Scientist: The target is a DUF3304 domain-containing protein from Gammaproteobacteria.

Target sequence: MSVWIRNYRITQWICGLLGFALVGCSTAENEMAGGNLTSVNHVDGTAVNWLEVNGYRTVGGGGRACCIVLPIKWRPGLMANIEWEVDPDADVIPPPLGTDEFREFMDKHELNYKRYSTTVEIPEWPGNESCDLAIHFLPCQQVKVTTSCWGVGDPQYPIKEPRHMKEPAVCPK

Starting minibinder: MIKRVKVKVDPNDDNRVRVPENGLVYILYYIHGRFYVKDDDGDYYLAERADDDDNDYFYVYYDR

A model of the two together, with the target as the first chain:
């Protein structure tokens, strides 16, 4: 009688472990992967000091940060929650670095920085091939997002706006 | 004397960079087409990408 009970308990543990492993296998369609985050600022006379996408932050000025996490397969409703900080007077020439004048200039200049946020749907990518998540900053705080594997200058790149644009005096509402 | 160190940027920590040699934490900025780090006293130091188009690693210049 006790041998049967003991074997039954061992079988319960083995089945529990197998069930746990099967649950692990069923998550393959929701797999996440790390990719590059980059940005393009189209608005002349401004700078993006930094941007943050879904809690993942990088510096402005282009370049790629690895790795922002996205699902391997695209699905509807996949959003980029974007926050960024703009210097609206980026062409102003500062005093020499390492001087008290530079620090005083930056303390005043920082008061003019503006922070913006938006949420943009991340466009569909084919199969398992998303490339750089690129955030395009456009006039009037508009944002476009791409995962294209084409370079920015390629005719197949989905962002068609000119590389260099001006902020209008009055933004459309 | 100006010193240089290669640092890793923490994307989950507001672009903070830690300089191990002095134990200080700086914030990385992109301003006027140049990179800077700012310490907790408000002093600015030069920074630059360690590799072109790479936002993960920077050279930070410091004097203490």
């Amino acid at each position: 009688m006790s041998v049967w009970i003991r074997n039954y308990r061992i079988t319960q543990w083995i089945c529990g472990l197998l069930g746990f492993a099967l649950v692990g296998c069923s998550t393959a369609e929701n797999e996440m992967a790390g990719g590059n985050l980059t940005s393009v600022n189209h608005v002349d006379g401004t700078a993006v000091n930094w941007l943050e996408v879904n809690g993942y932050r990088t510096v402005g000025g282009g370049g790629r940060a690895c790795c922002i996490v996205l699902p391997i397969k695209w699905r509807p409703g996949l959003m980029a929650n974007i926050e960024w900080e703009v210097d609206p007077d980026a062409d102003v020439i500062p005093p020499p670095l390492g001087t008290d004048e530079f620090r005083e200039f930056m303390d005043k200049h920082e008061l003019n920085y503006k922070r913006y946020s938006t949420t943009v749907e991340i466009p569909e990518w084919p199969g398992n091939e998303s490339c750089d998540l690129a955030i395009h900053f456009l006039p009037c705080q508009q944002v476009k997002v791409t995962t294209s594997c084409w370079g920015v200058g390629d005719p197949q790149y989905p962002i068609k706006e000119p590389r260099h644009m001006k902020e209008p005096a009055v933004c459309p509402k | 004397m100006i010193k240089r160190v290669k640092v890793k940027v923490d994307p989950n920590d507001d672009n903070r960079v830690r300089v191990p040699e002095n134990g200080l934490v700086y914030i990385l900025y992109y301003i006027h087409g140049r990179f800077y780090v700012k310490d907790d006293d408000g002093d600015y130091y030069l920074a630059e990408r360690a590799d072109d188009d790479d936002n993960d690693y920077f050279y930070v210049y410091y004097d203490r």

Colleague: Every structure and effect we discuss is predicted by computer rather than measured.

Scientist: The binder's Ile31, on strand 3, rests against Met106 in a target helix. What does I31F do?

Colleague: The modelled interaction gets much stronger, and this mutant becomes the working design. Phe31 keeps Met106 and also reaches the target's Pro94, Phe105 and His109, though binder His32 stops packing against target Ala90. The larger ring probably fills a mostly hydrophobic patch that isoleucine only partly covers.

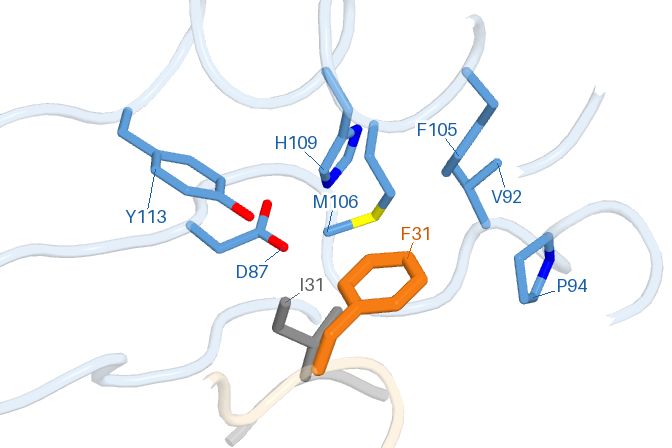
I31F, with the old side chain in gray, the new one in orange and target residues, including Pro94, Phe105, Met106 and His109, in blue. The close-ups each come from a single predicted structure, whose polar contacts are dashed; the description keeps to bonds found in a majority of the models.

Scientist: What about I2R? Ile2 lies in a binder loop with no lasting target contact.

Colleague: That weakens the modelled interaction, so Ile2 stays. Arginine finds no steady partner on the target either, and the contacts don't explain the loss.

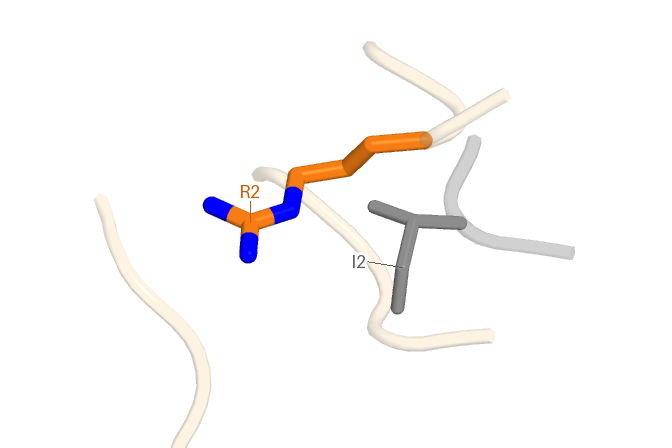
I2R, with no target residue near enough to draw.

Scientist: On binder strand 5, Tyr44 lies against the target's Phe102, Arg103 and Met106 and hydrogen-bonds to Glu110. How does Y44K fare?

Colleague: The modelled interaction becomes far weaker, and tyrosine is kept. Lys44 touches only target Leu97, and elsewhere binder Pro11 loses its contacts with target Tyr56 and Arg57. A flexible, charged chain seems a poor substitute for a broad ring against this helix.

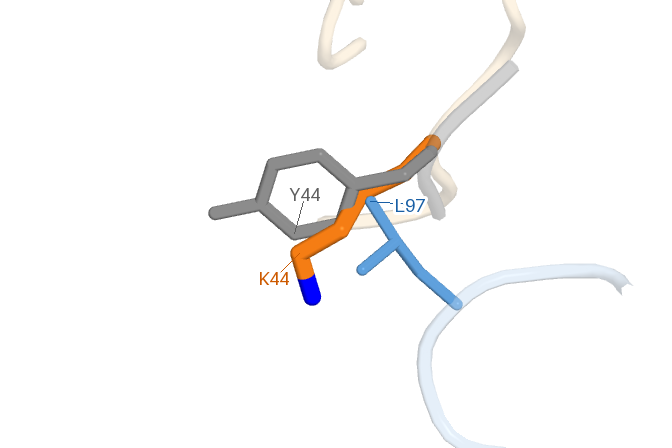
Y44K beside target Leu97, with the old binder overlaid on the new pose.

Scientist: Tyr36, on binder strand 4, touches the target's Leu97 and Phe102. What happens with Y36W?

Colleague: It gives a much weaker modelled interaction and is dropped. Trp36 meets target Met106 instead of those two partners, and binder Asp56 no longer packs against target Cys66. The bulkier double ring may not fit where tyrosine sits.

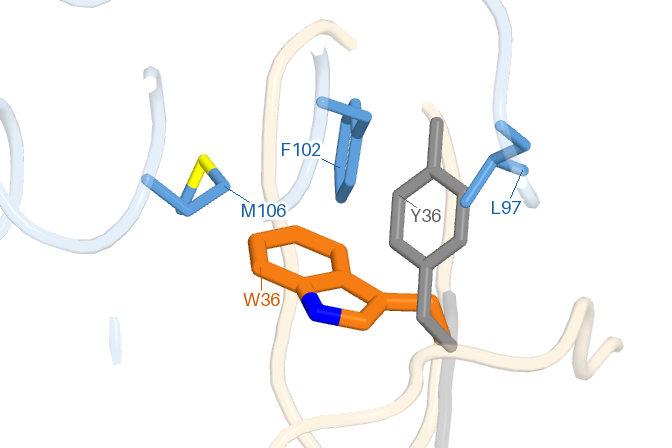
Y36W with target Leu97, Phe102 and Met106.

Scientist: And D13G, at a binder loop position that makes no steady target contact?

Colleague: The modelled interaction strengthens, so D13G joins I31F in the working design. Glycine has no stable contact either, so the contacts offer no explanation. Extra backbone freedom or the removal of a negative charge might help, but that is conjecture.

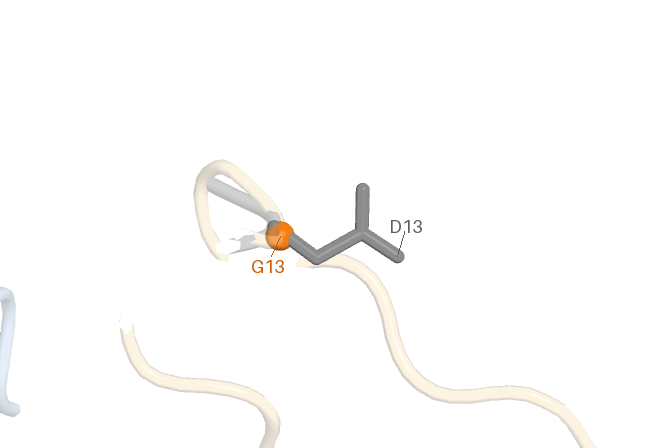
D13G, with no target residue within drawing range.

Scientist: Binder Phe31 sits among the target's Pro94, Phe105, Met106 and His109. What comes of F31M?

Colleague: A large weakening of the modelled interaction, so Phe31 remains. Methionine touches only Met106, as isoleucine did, and the binder's His32, Tyr44 and Phe58 also lose some packing. All three residues tried here are hydrophobic, which suggests that the ring's breadth and shape make the difference.

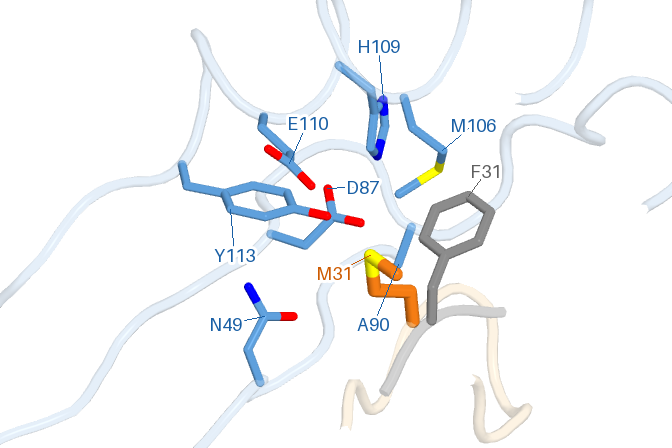
F31M amid target residues including Met106, His109 and Tyr113.

Scientist: Asp56, in a binder loop, touches target Ala65 and Cys66 and hydrogen-bonds to the Cys66 backbone. What does D56F do?

Colleague: The modelled interaction is much weaker, and aspartate stays. Phe56 still touches both residues, but the hydrogen bond disappears, as does a salt bridge between binder Asp14 and target Arg57. Nonpolar contact apparently cannot replace the polar link to this loop.

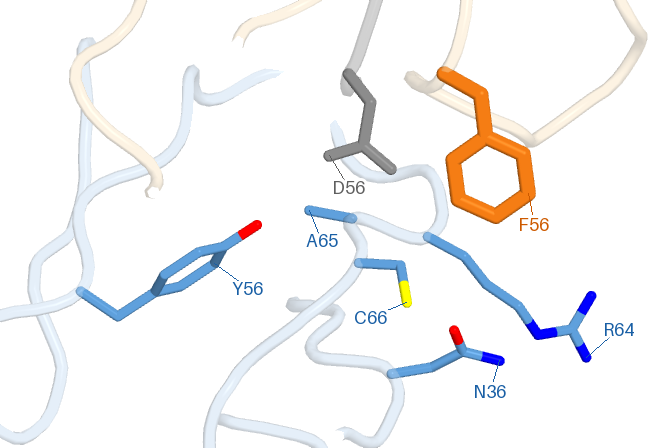
D56F near target residues including Arg64, Ala65 and Cys66.

Scientist: Its neighbour Asn55 hydrogen-bonds to target Thr58 and the backbones of Gly62 and Arg64, while nestling against Val59, Gly63, Arg64 and Ala65. What about N55Q?

Colleague: The modelled interaction weakens sharply, so Asn55 is retained. The mutant cannot be placed reliably on the target, leaving no new contacts to interpret. Glutamine carries the same amide one carbon farther out, which may be too far for such a close fit.

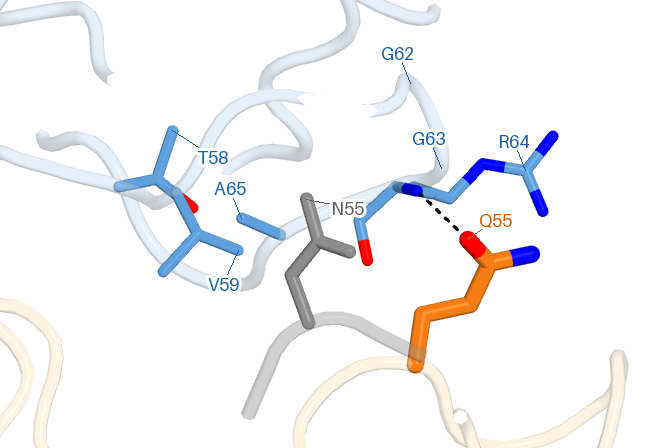
N55Q with target Thr58, Val59 and Gly62 through Ala65.

Scientist: In the working design, binder loop residue Asn15 leans on target Trp50. How does N15Y turn out?

Colleague: It makes the modelled interaction far weaker and is set aside. Tyr15 lies along target Arg57, Thr58 and Val59 and hydrogen-bonds to the Val59 backbone. Those contacts look useful and don't explain the result, although leaving Trp50 or accommodating the ring could carry a cost.

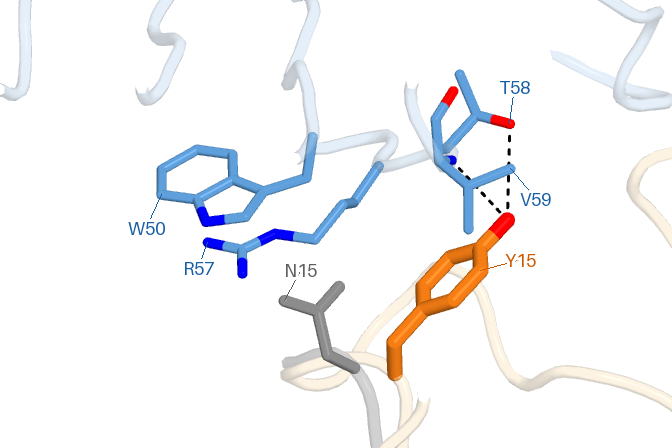
N15Y with target Trp50, Arg57, Thr58 and Val59.

Scientist: Tyr29, on binder strand 3, hydrogen-bonds to target Glu110. What is the effect of Y29K?

Colleague: The modelled interaction gets stronger, and the working design becomes I31F+D13G+Y29K. Lys29 forms a salt bridge with the same glutamate. A positive charge probably suits this acidic spot on the helix better than a neutral hydroxyl does.

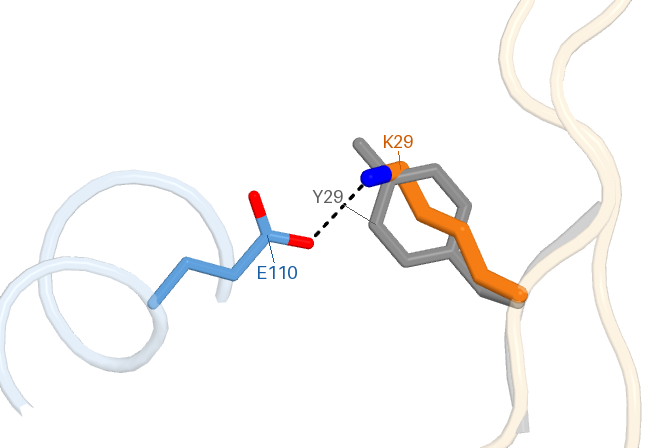
Y29K beside target Glu110.

Scientist: What about A50V? Ala50 sits in a binder loop without a regular target partner.

Colleague: The modelled interaction is about the same, so alanine stays. Valine makes no lasting contact either, so its extra bulk presumably has nothing on the target to engage.

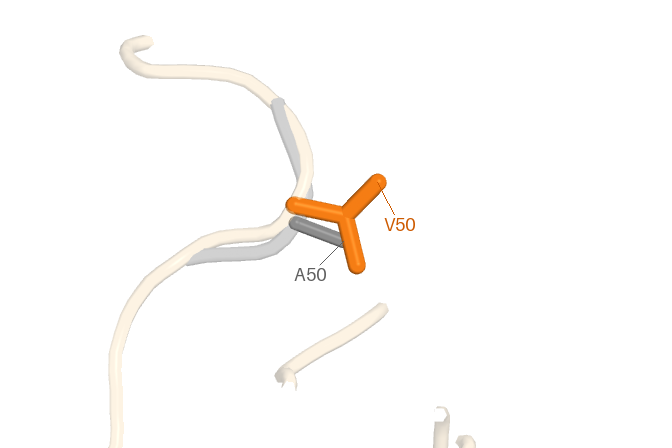
A50V, with no target residue close enough to show.

Scientist: Back to binder Asp56, with its contacts to target Ala65 and Cys66 and its hydrogen bond to the backbone. What does D56A do?

Colleague: The modelled interaction weakens, and Asp56 is kept. Ala56 has no steady target contact, and binder Asp53 loses its backbone hydrogen bond to target Arg64, although binder Lys29 and Arg49 gain contacts. Both replacements at position 56 remove the bond to Cys66, which suggests that it matters.

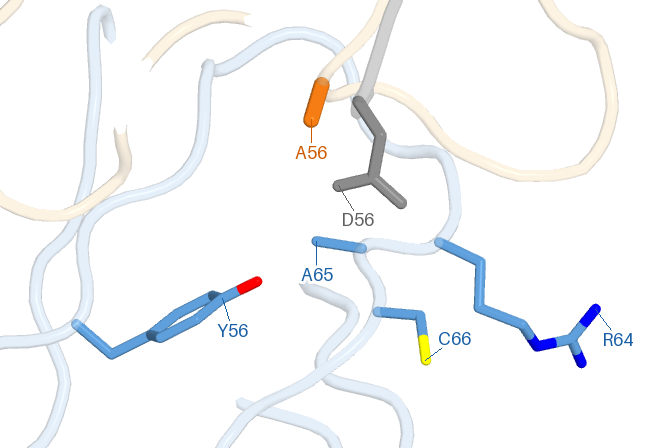
D56A with target Tyr56, Arg64, Ala65 and Cys66.

Scientist: Arg49, on binder strand 5, hydrogen-bonds to the backbones of target Gly61 and Gly62. And R49H?

Colleague: There is little change in the modelled interaction, and the working design keeps arginine. His49 has no stable target partner. Binder Asn55 trades its bond to the target's Gly62 backbone for one to Val59, and binder Asn15 picks up target Arg57, so these adjustments may compensate.

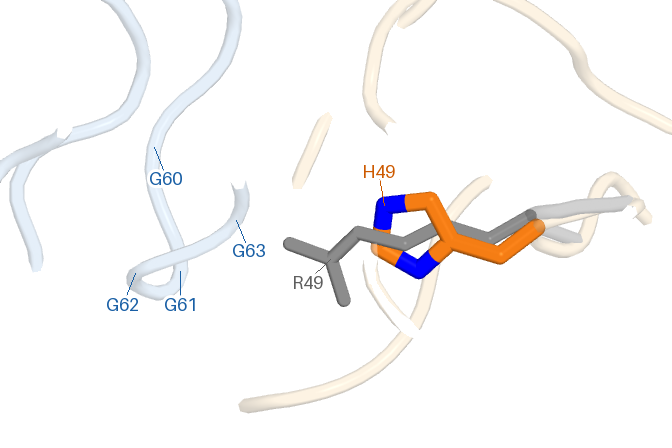
R49H with target Gly60 through Gly63.

Scientist: Binder Tyr44 now rests on target Phe102, Arg103 and Met106. What happens with Y44V?

Colleague: The modelled interaction gets much weaker, so Tyr44 stays. Valine touches target Leu97 and Phe102 but misses Arg103 and Met106. Binder Leu46 gains target Leu97, while binder His32 loses target Asp91. Neither lysine nor valine seems able to cover the helix as tyrosine does.

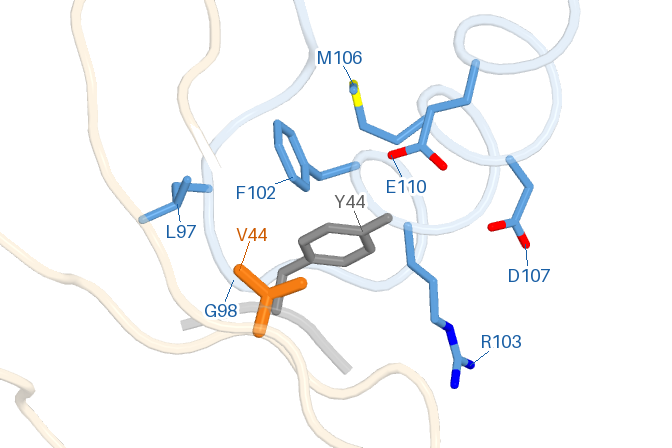
Y44V among target residues including Leu97, Phe102, Arg103 and Met106.

Scientist: Lys38, on binder strand 4, forms a salt bridge with target Asp107. How does K38R compare?

Colleague: The modelled interaction holds roughly level, and lysine remains. Arg38 makes the same salt bridge, so either positive side chain appears to serve.

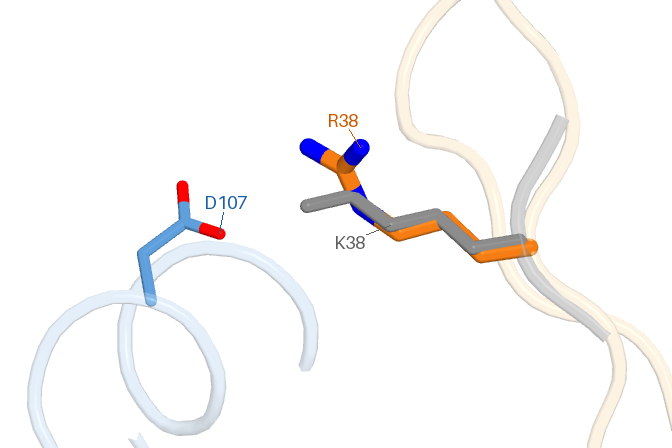
K38R beside target Asp107.

Scientist: Binder loop residue Asp14 has a salt bridge to target Arg57. What does D14Q do?

Colleague: It leaves the modelled interaction essentially unchanged and is not carried forward. Gln14 only grazes Arg57, which suggests that this salt bridge contributes little overall.

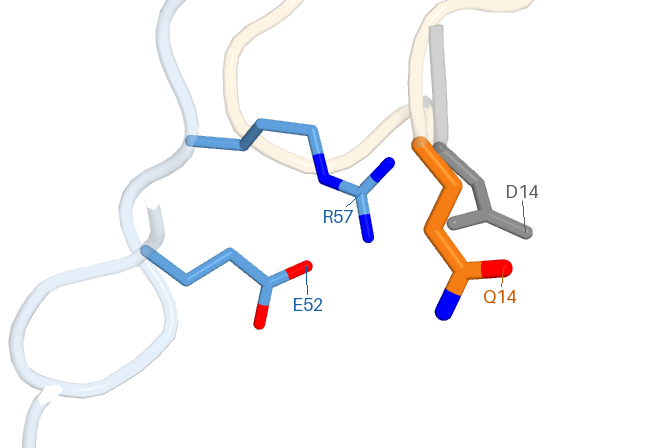
D14Q with target Glu52 and Arg57.

Scientist: Which design comes out best overall?

Colleague: I31F+D13G+Y29K. Its modelled interaction is much stronger than the starting design's, and its interface is predicted with confidence.

Final sequence: MIKRVKVKVDPNGDNRVRVPENGLVYILKYFHGRFYVKDDDGDYYLAERADDDDNDYFYVYYDR

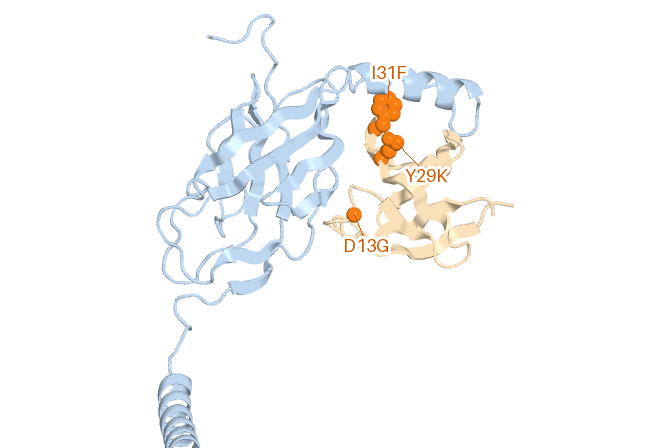
The whole final complex, with the target in pale blue, the binder in pale orange and the I31F+D13G+Y29K changes as orange spheres.

Scientist: So what does this target want from a binder?

Colleague: The predictions favor well-fitted aromatic rings against the target's helix around Phe102 and Met106 and the nearby Pro94 and Leu97. The binder supplies these through Phe31, Tyr36 and Tyr44. Along the target loop from Gly62 to Cys66, they favor short polar side chains that hydrogen-bond to backbone, namely binder Asn55 and Asp56. They also prefer lysine at binder position 29, opposite target Glu110, and, for unclear reasons, glycine at 13. Binder positions 14, 38, 49 and 50 each tolerate the one substitution tried.

The predictions argue against replacing the binder's rings at 31 or 44 with the nonaromatic chains tried, enlarging 36 to tryptophan, lengthening Asn55 or removing Asp56's hydrogen bond. They also disfavor arginine at 2 and tyrosine at 15, the latter despite its new contacts.